The target is a lipocalin-like domain-containing protein from Prevotellaceae.

Target sequence: MFTSCGDDDSKTDDSQSWICGKWDVSVDVTNYENNKVVEHRTDRKGTAKFERNGTLSGFEDFTKWKLTANTLTVSGSKGNVSEKTFNISTDANNQIFTFTEEIETLKTNDSTSANGKIEKKCIKVYVFRKDYTYSSNKQ

Starting minibinder sequence: SKARLNNLKEKNKVLQVSFDVAEYAFEQTKKAGSSDAPRKYQEIIDSLEDIISQLEEILSILQNNPELKDPKFEQETKDLLAESREVAAKVQAQ

Predicted starting complex, target first:
Amino acid sequence: MFTSCGDDDSKTDDSQSWICGKWDVSVDVTNYENNKVVEHRTDRKGTAKFERNGTLSGFEDFTKWKLTANTLTVSGSKGNVSEKTFNISTDANNQIFTFTEEIETLKTNDSTSANGKIEKKCIKVYVFRKDYTYSSNKQ
Amino acid sequence: SKARLNNLKEKNKVLQVSFDVAEYAFEQTKKAGSSDAPRKYQEIIDSLEDIISQLEEILSILQNNPELKDPKFEQETKDLLAESREVAAKVQAQ
Repeated sequence: MFTSCGDDDSKTDDSQSWICGKWDVSVDVTNYENNKVVEHRTDRKGTAKFERNGTLSGFEDFTKWKLTANTLTVSGSKGNVSEKTFNISTDANNQIFTFTEEIETLKTNDSTSANGKIEKKCIKVYVFRKDYTYSSNKQ
Repeated sequence: SKARLNNLKEKNKVLQVSFDVAEYAFEQTKKAGSSDAPRKYQEIIDSLEDIISQLEEILSILQNNPELKDPKFEQETKDLLAESREVAAKVQAQ
């Protein structure tokens, strides 16, 4: 009888336990026109919480997470919330992890106008920084 | 090993954006000419030095692990490293 996929994966893998806890989330938004930066800003998004039982809160509408190696999968339980998968990068101490999302607009060759259309691109870098609120209060 | 190479490529993508932002910040700081420029130049130098250090690490990993051979990716990394060093020198000259 095979029963291993549930609690064992969610409970005991020390290689994945580093992501559990609270994270301050920011998004570095870089807007390009014709491959040149025209705007850069950092948007603060509050605190996300990754729980050992696979529950996620505080990151958009996602309610579930799964980490396999450096691939983070997030999904929701509300309606038709789509599953998203990100390749994450971490610092040496697992105090920061990041992933990217690229959004392109106006990259069509079907334009009825001249080739002078502006190609727009937005690259978002999601930055999660470990939140040690308990440690700060205890000093 | 394909997972490891993809992780390095994702890291390089972040570094490319960081470089683009550093270059943009340099141009904006030059245009503004504010009294805050020396602090902003130092922040840009610090960012570029971090970018350079991480690119050097990626190249070391690629060169020491033949199973990760990807000549196009290696060349892209070398090119970004050269650009980063060039811009860092320009900012330091300010």

All structures and binding effects described here are computed estimates and would need to be confirmed by experiment.

Relative to the starting design, A25D+Q63K is predicted to strengthen the association with the target. Binder position 25 lies in the first helix and position 63 in the second, and neither holds a steady contact with the target before or after substitution, so the contacts do not explain the gain. This variant becomes the incumbent, and both substitutions are carried forward.

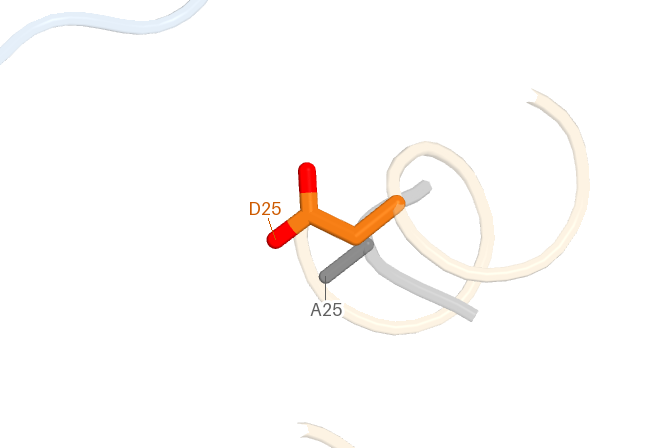
A25D, with no target residue near enough to draw; in the close-ups, old side chains are gray, new ones orange and target residues blue. The close-ups each come from a single predicted structure, whose polar contacts are dashed; only those that persist from model to model count as bonds in the text.

On a first assessment, K11G+Y24L seems to hurt predicted binding severely. Binder Tyr24, in the first helix, packs against the target strand residues Val37 and Val38, whereas leucine reaches only Val37. Gly11 gives up the faint contact of Lys11 with target Ser89, and binder Asn7 also leaves that serine. Reduced coverage of the valines and the low helix propensity of glycine are both plausible causes.

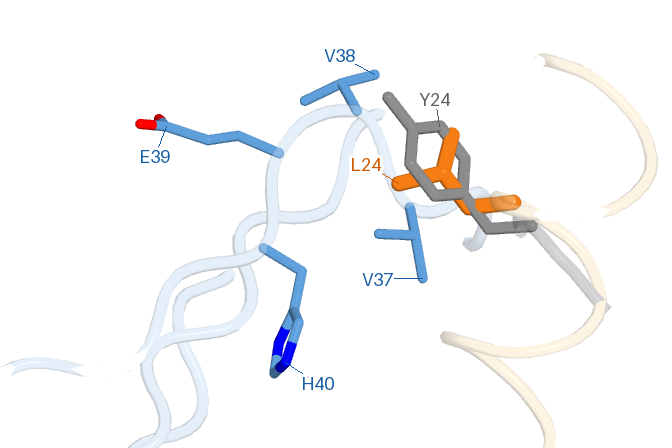
Y24L beside target Val37, Val38, Glu39 and His40.

Predicted binding strength for the K11S+V14N variant is far lower than for the incumbent. In the binder's first helix, Asn14 trades the packing of valine on target Val125 for a hydrogen bond to target Thr100, while Ser11 makes no steady contact. Binder Glu10 also stops packing on target Asn87 and Thr100. The new polar bond probably compensates poorly for the lost hydrophobic contact, although Ser11 may share responsibility.

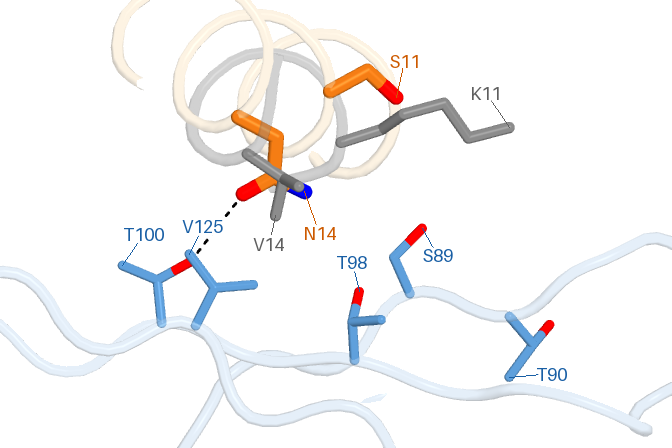
K11S+V14N with target Ser89, Thr98, Thr100 and Val125.

A3F+D20N, within the binder's first helix, strongly disfavors binding in the model. Phe3 packs on the target loop residue Ala69, which Ala3 only grazes, and Asn20 retains both the hydrogen bond and the packing that Asp20 makes with target Tyr32. These contacts do not account for the decline. The missing negative charge at position 20 or the added bulk at position 3 could be responsible.

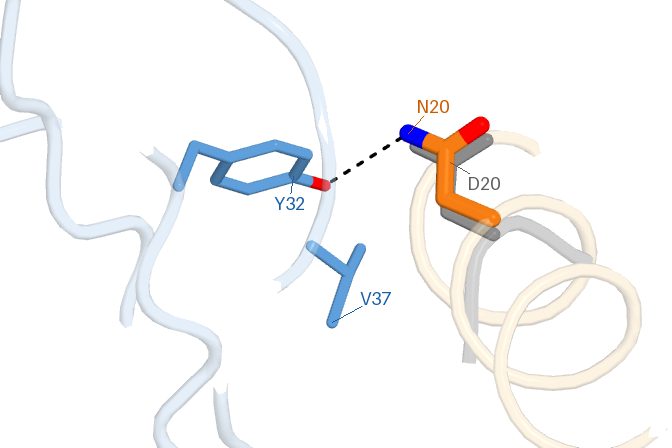
D20N next to target Tyr32 and Val37.

Given E10I+K13G, computed binding stays about level. Binder Glu10 packs on target Asn87, Phe99 and Thr100 and hydrogen-bonds to both the backbone and side chain of Thr100. Isoleucine cannot form those bonds and packs instead along target Asn87, Ile88 and Ser89, while binder Asn7 gains a hydrogen bond to the backbone of target Thr90. Gly13 loses only a marginal contact with Thr100. The new interactions may offset the old, and the incumbent is retained.

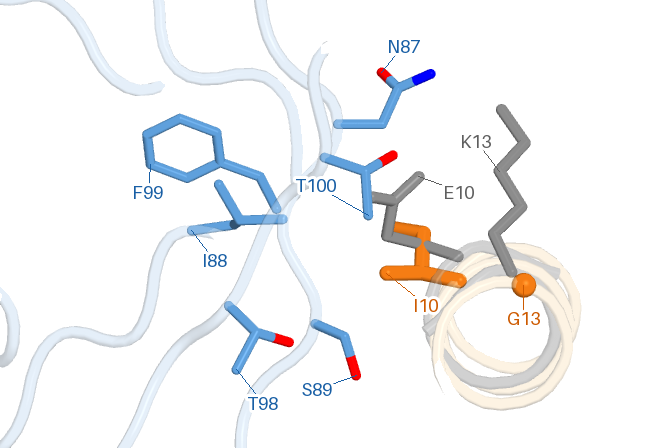
E10I+K13G with target Asn87, Ile88, Ser89, Phe99 and Thr100.

The A3L+D20A variant is predicted to bind the target much less strongly than the incumbent. Binder Leu3 packs on target Ala69, but Ala20 cannot hydrogen-bond to target Tyr32 and only brushes that residue and Val37. Loss of the polar anchor is a reasonable explanation. However, like A3F+D20N, this variant also enlarges position 3, so the two effects remain confounded.

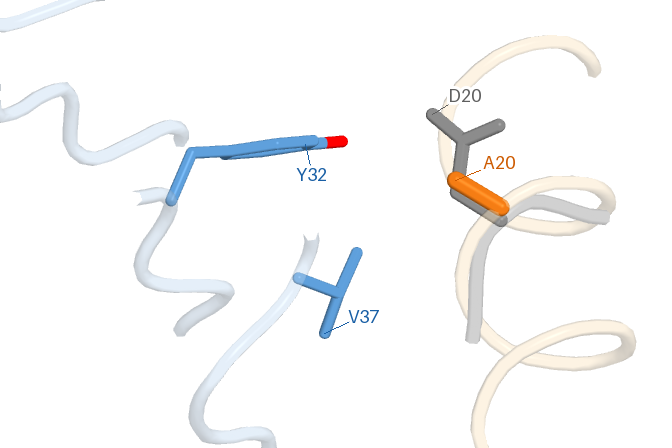
D20A next to target Tyr32 and Val37.

Relative to the incumbent, E10P+Y24R greatly weakens the predicted association. The model finds no reliable bound arrangement, so no new contacts can be assigned. Proline is likely to distort the binder's first helix where Glu10 meets target Thr100, and arginine puts a flexible, charged side chain where an aromatic ring covers target Val37 and Val38.

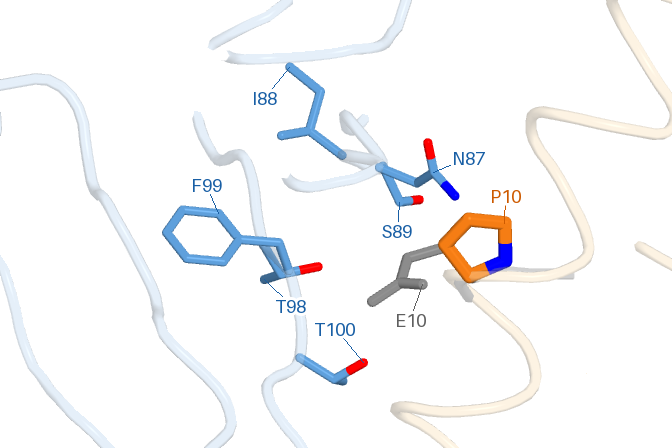
E10P superimposed on the incumbent's pose, near target Asn87, Phe99 and Thr100.

V17E+Y24D appears very harmful to predicted binding, and the position of the binder is again uncertain. In the incumbent, binder Val17 packs on the target strand residues Thr30, Ile123 and Val125, while Tyr24 rests on the target's valine pair. Both substitutions present carboxylates to largely nonpolar surfaces, where shedding water would presumably be costly.

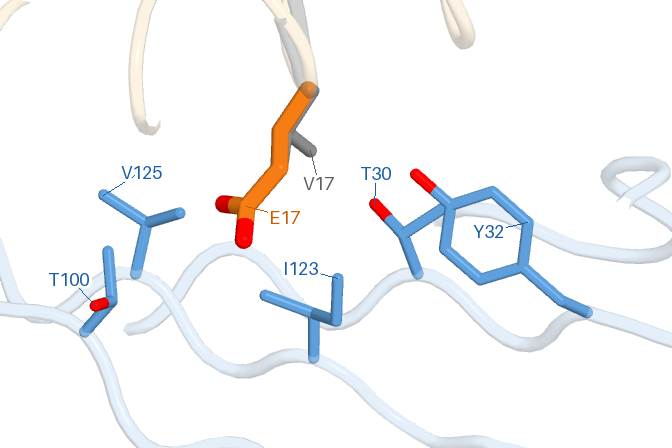
V17E overlaid on the incumbent's pose, with target Thr30, Ile123 and Val125.

Computed binding strength for the E10D+Y24F variant is roughly level with that of the incumbent, which stays in place. Binder Phe24 keeps the packing on target Val37 and Val38 and adds His40, suggesting that the ring matters more than the hydroxyl. The shorter Asp10 loses the bonds to target Thr100 and only skims Asn87, and binder Asn7 leaves target Ser89. The Glu10 hydrogen bonds thus seem dispensable, unless Phe24 masks their loss.

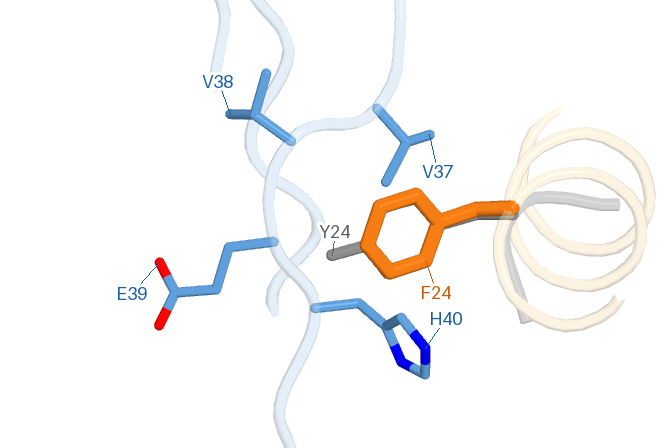
Y24F beside target Val37, Val38, Glu39 and His40.

E10L+D20Y, on the binding face of the first helix, heavily disfavors modelled binding and yields no dependable complex. Leucine removes the binder's hydrogen bonds to target Thr100, and tyrosine replaces the compact aspartate at target Tyr32 with a large ring. Because the variants carrying Ile10 or Asp10 tolerate the loss of those bonds, position 20 is the likelier cause, though it is not isolated.

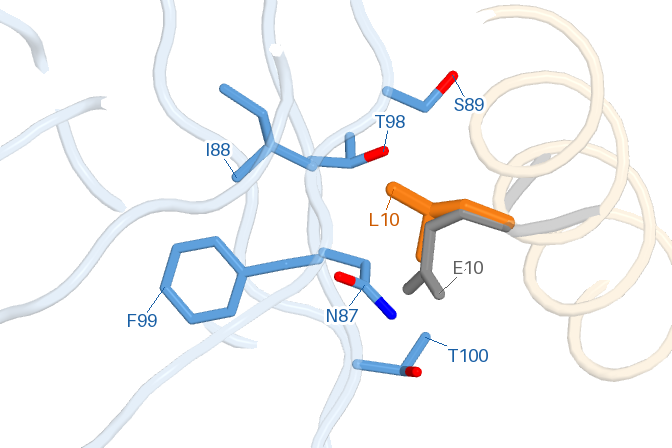
E10L placed on the incumbent's pose, near target Asn87, Ser89, Phe99 and Thr100.

With E10R+K11D, predicted binding drops sharply. The pair reverses the charges at adjacent binder positions. Arg10 packs on target Asn87 but loses Phe99 and Thr100, while Asp11 grazes target Ser89 much as lysine does. Binder Asn7 also separates from Ser89, and binder Val14 from target Val125, which suggests that the disturbance spreads along the helix to the hydrophobic contacts.

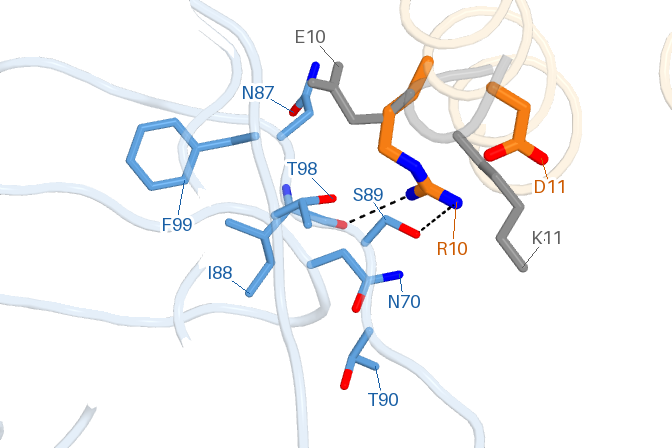
E10R+K11D with target Asn70, Asn87, Ser89 and Phe99.

The model suggests that the E10Q+V17I variant binds less strongly than the incumbent. Although both substitutions are conservative, binder Gln10 keeps only a slight contact with target Asn87, and Ile17 packs on target Ile123 without the contacts that valine makes with Thr30 and Val125. Since the variant with Asp10 loses similar interactions at little net cost, a poorer fit of the larger Ile17 may contribute.

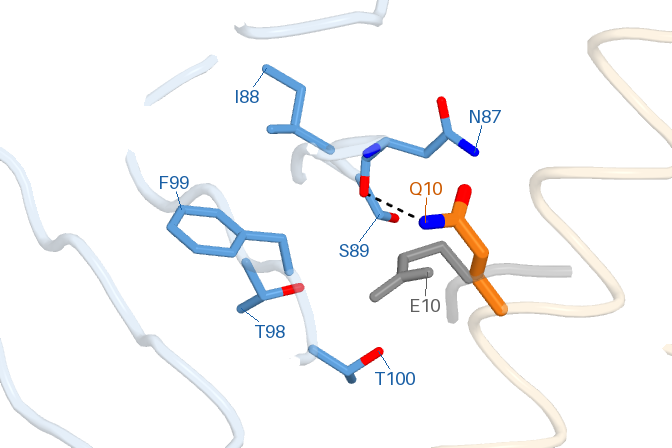
E10Q near target Asn87, Phe99 and Thr100.

Compared with the incumbent, N7D+D20Y is predicted to weaken the association greatly, and no credible binding mode emerges. Aspartate adds a charge where binder Asn7 packs on the target loop residue Ser89. Tyr20 now gives the same result alongside different partner substitutions, which supports the inference that a large ring is poorly accommodated beside target Tyr32.

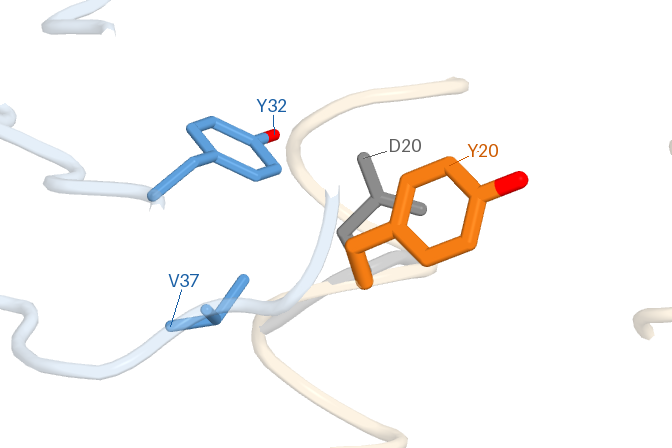
D20Y superimposed on the incumbent's pose, next to target Tyr32 and Val37.

A3G+Y24K seems to impair computed binding substantially. Binder Gly3 loses the light contact with target Ala69 and Asn70, and Lys24 packs on target Val37 but not Val38. The binder shifts on the target, and its Asn7 leaves target Ser89. The narrow, charged lysine probably cannot reproduce the broad contact of a ring, while glycine may loosen the start of the helix.

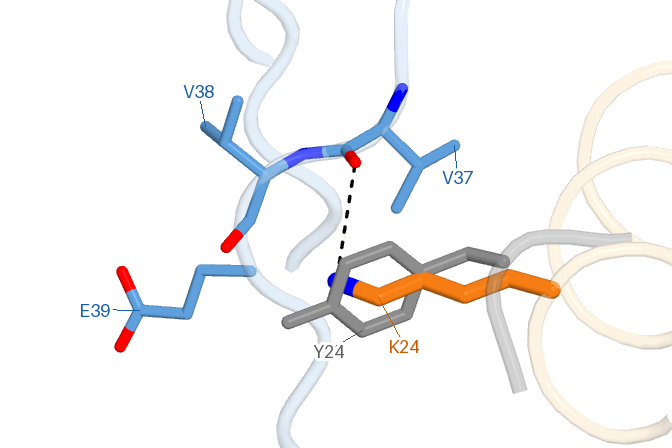
Y24K beside target Val37, Val38 and Glu39.

For the K11L+D20W variant, expected binding strength is far below that of the incumbent, and the complex cannot be modelled with confidence. Leucine replaces a binder lysine that only brushes target Ser89, whereas tryptophan displaces the aspartate bonded to target Tyr32. The result is consistent with an intolerance of bulk at position 20, though a contribution from Leu11 cannot be excluded.

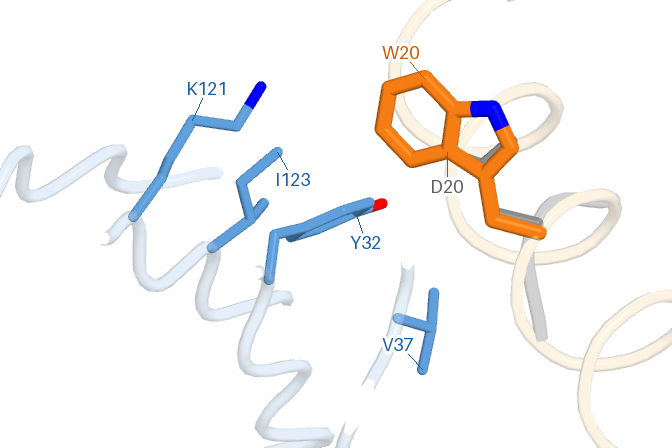
D20W overlaid on the incumbent's pose, with target Tyr32, Val37, Lys121 and Ile123.

N7T+S18Y, within the binder's first helix, favors predicted binding. Thr7 preserves the packing on target Ser89 and adds a hydrogen bond to the target loop residue Asn70. Ser18 has no steady contact, but the longer Tyr18 reaches the target strand residue Asp28, packing against it and forming a hydrogen bond. Binder Val21 also gains packing on target Thr30. The pair appears to extend the interface while preserving its core, although the individual contributions are unresolved. This variant becomes the incumbent, with both substitutions carried forward.

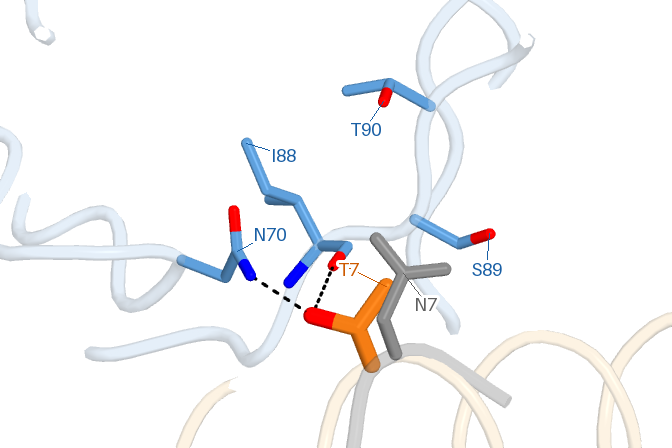
N7T with target Asn70, Ile88, Ser89 and Thr90.

Given Y18M+D20I, modelled binding falls steeply from that of the new incumbent, and the binder has no well-defined placement. Methionine lacks the hydroxyl with which binder Tyr18 can bond to target Asp28, and the isoleucine side chain cannot bond to target Tyr32. Removing these polar anchors together may leave the helix without a preferred register on the strands.

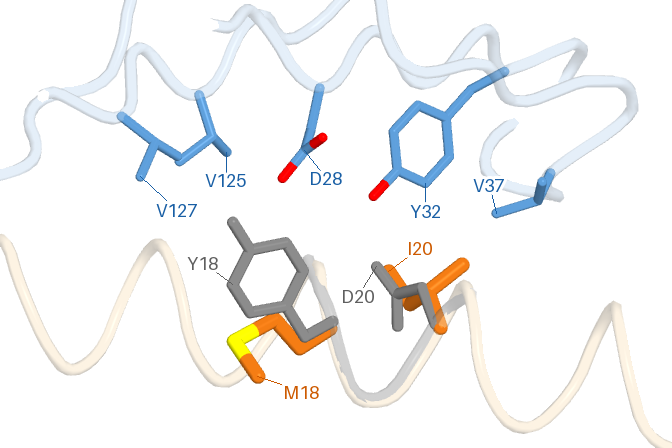
Y18M+D20I placed on the incumbent's pose, with target Asp28, Tyr32, Val37 and Val125.

The R4L+D20P variant is expected to bind less strongly than the incumbent. Binder position 4 has no steady target contact as either arginine or leucine. Pro20 loses the interaction with target Tyr32 and only grazes Val37, which probably underlies the decline. The penalty is smaller than for the other variants at position 20, despite the tendency of proline to disrupt helices, and the contacts do not show why.

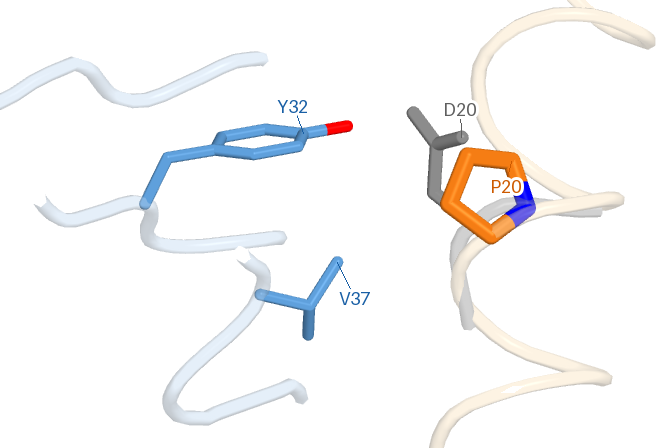
D20P next to target Tyr32 and Val37.

Relative to the incumbent, R4K+Y24K markedly weakens the computed association. Binder position 4 again stays clear of the target. In the incumbent, binder Tyr24 packs on target Val37, Val38 and His40 and hydrogen-bonds to the Val38 backbone, but Lys24 retains none of this. The binder shifts, losing the packing of its Val21 on target Thr30 and a hydrogen bond from its Asp25 to target His40. The ring therefore seems to hold this end of the helix in place.

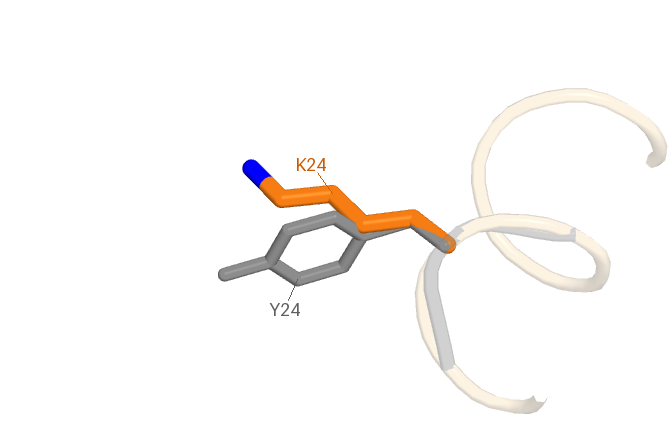
Y24K, with the earlier binder laid onto the new pose and no target residue near enough to draw.

The best design overall carries N7T+S18Y+A25D+Q63K. It is predicted to bind far more strongly than the starting design, with a confidently modelled interface.

Final minibinder sequence: SKARLNTLKEKNKVLQVYFDVAEYDFEQTKKAGSSDAPRKYQEIIDSLEDIISQLEEILSILKNNPELKDPKFEQETKDLLAESREVAAKVQAQ

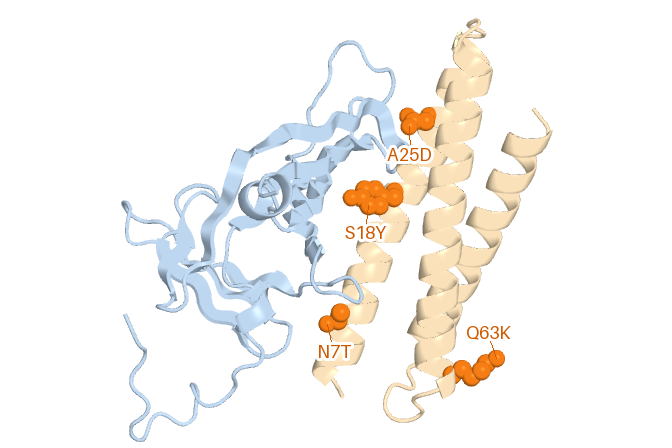
The final complex, with the target in pale blue, the binder in pale orange and the side chains that differ from the start as orange spheres.

For this target, the predictions favor a single helix lying across the strands, with hydrophobic contacts flanked by hydrogen bonds. Small nonpolar side chains suit binder positions 14, 17 and 21, where valines together cover target Val125, Ile123, Thr30 and His40. Position 24 calls for an aromatic ring, tyrosine or phenylalanine, over target Val37, Val38 and His40. Position 20 favors aspartate against target Tyr32, since every variant that replaces it fares worse, even the one with asparagine.

Around this core, the predictions favor Thr7 at target Asn70 and Ser89 together with Tyr18 at target Asp28. Binder Asp25 bonds to target His40 in the final model, and Lys11 packs on target Ser89. Binder Glu10 hydrogen-bonds to target Thr100, but its position is more permissive, as variants with isoleucine or aspartate hold level.

The predictions argue against polar or charged residues at binder positions 14 and 17, nonaromatic residues at 24, bulky or nonpolar residues at 20, charge reversal across 10 and 11, and proline in the binding helix. Because every variant combines substitutions, these preferences are inferences, and they are firmest at positions 20 and 24, where the pattern recurs with different partners.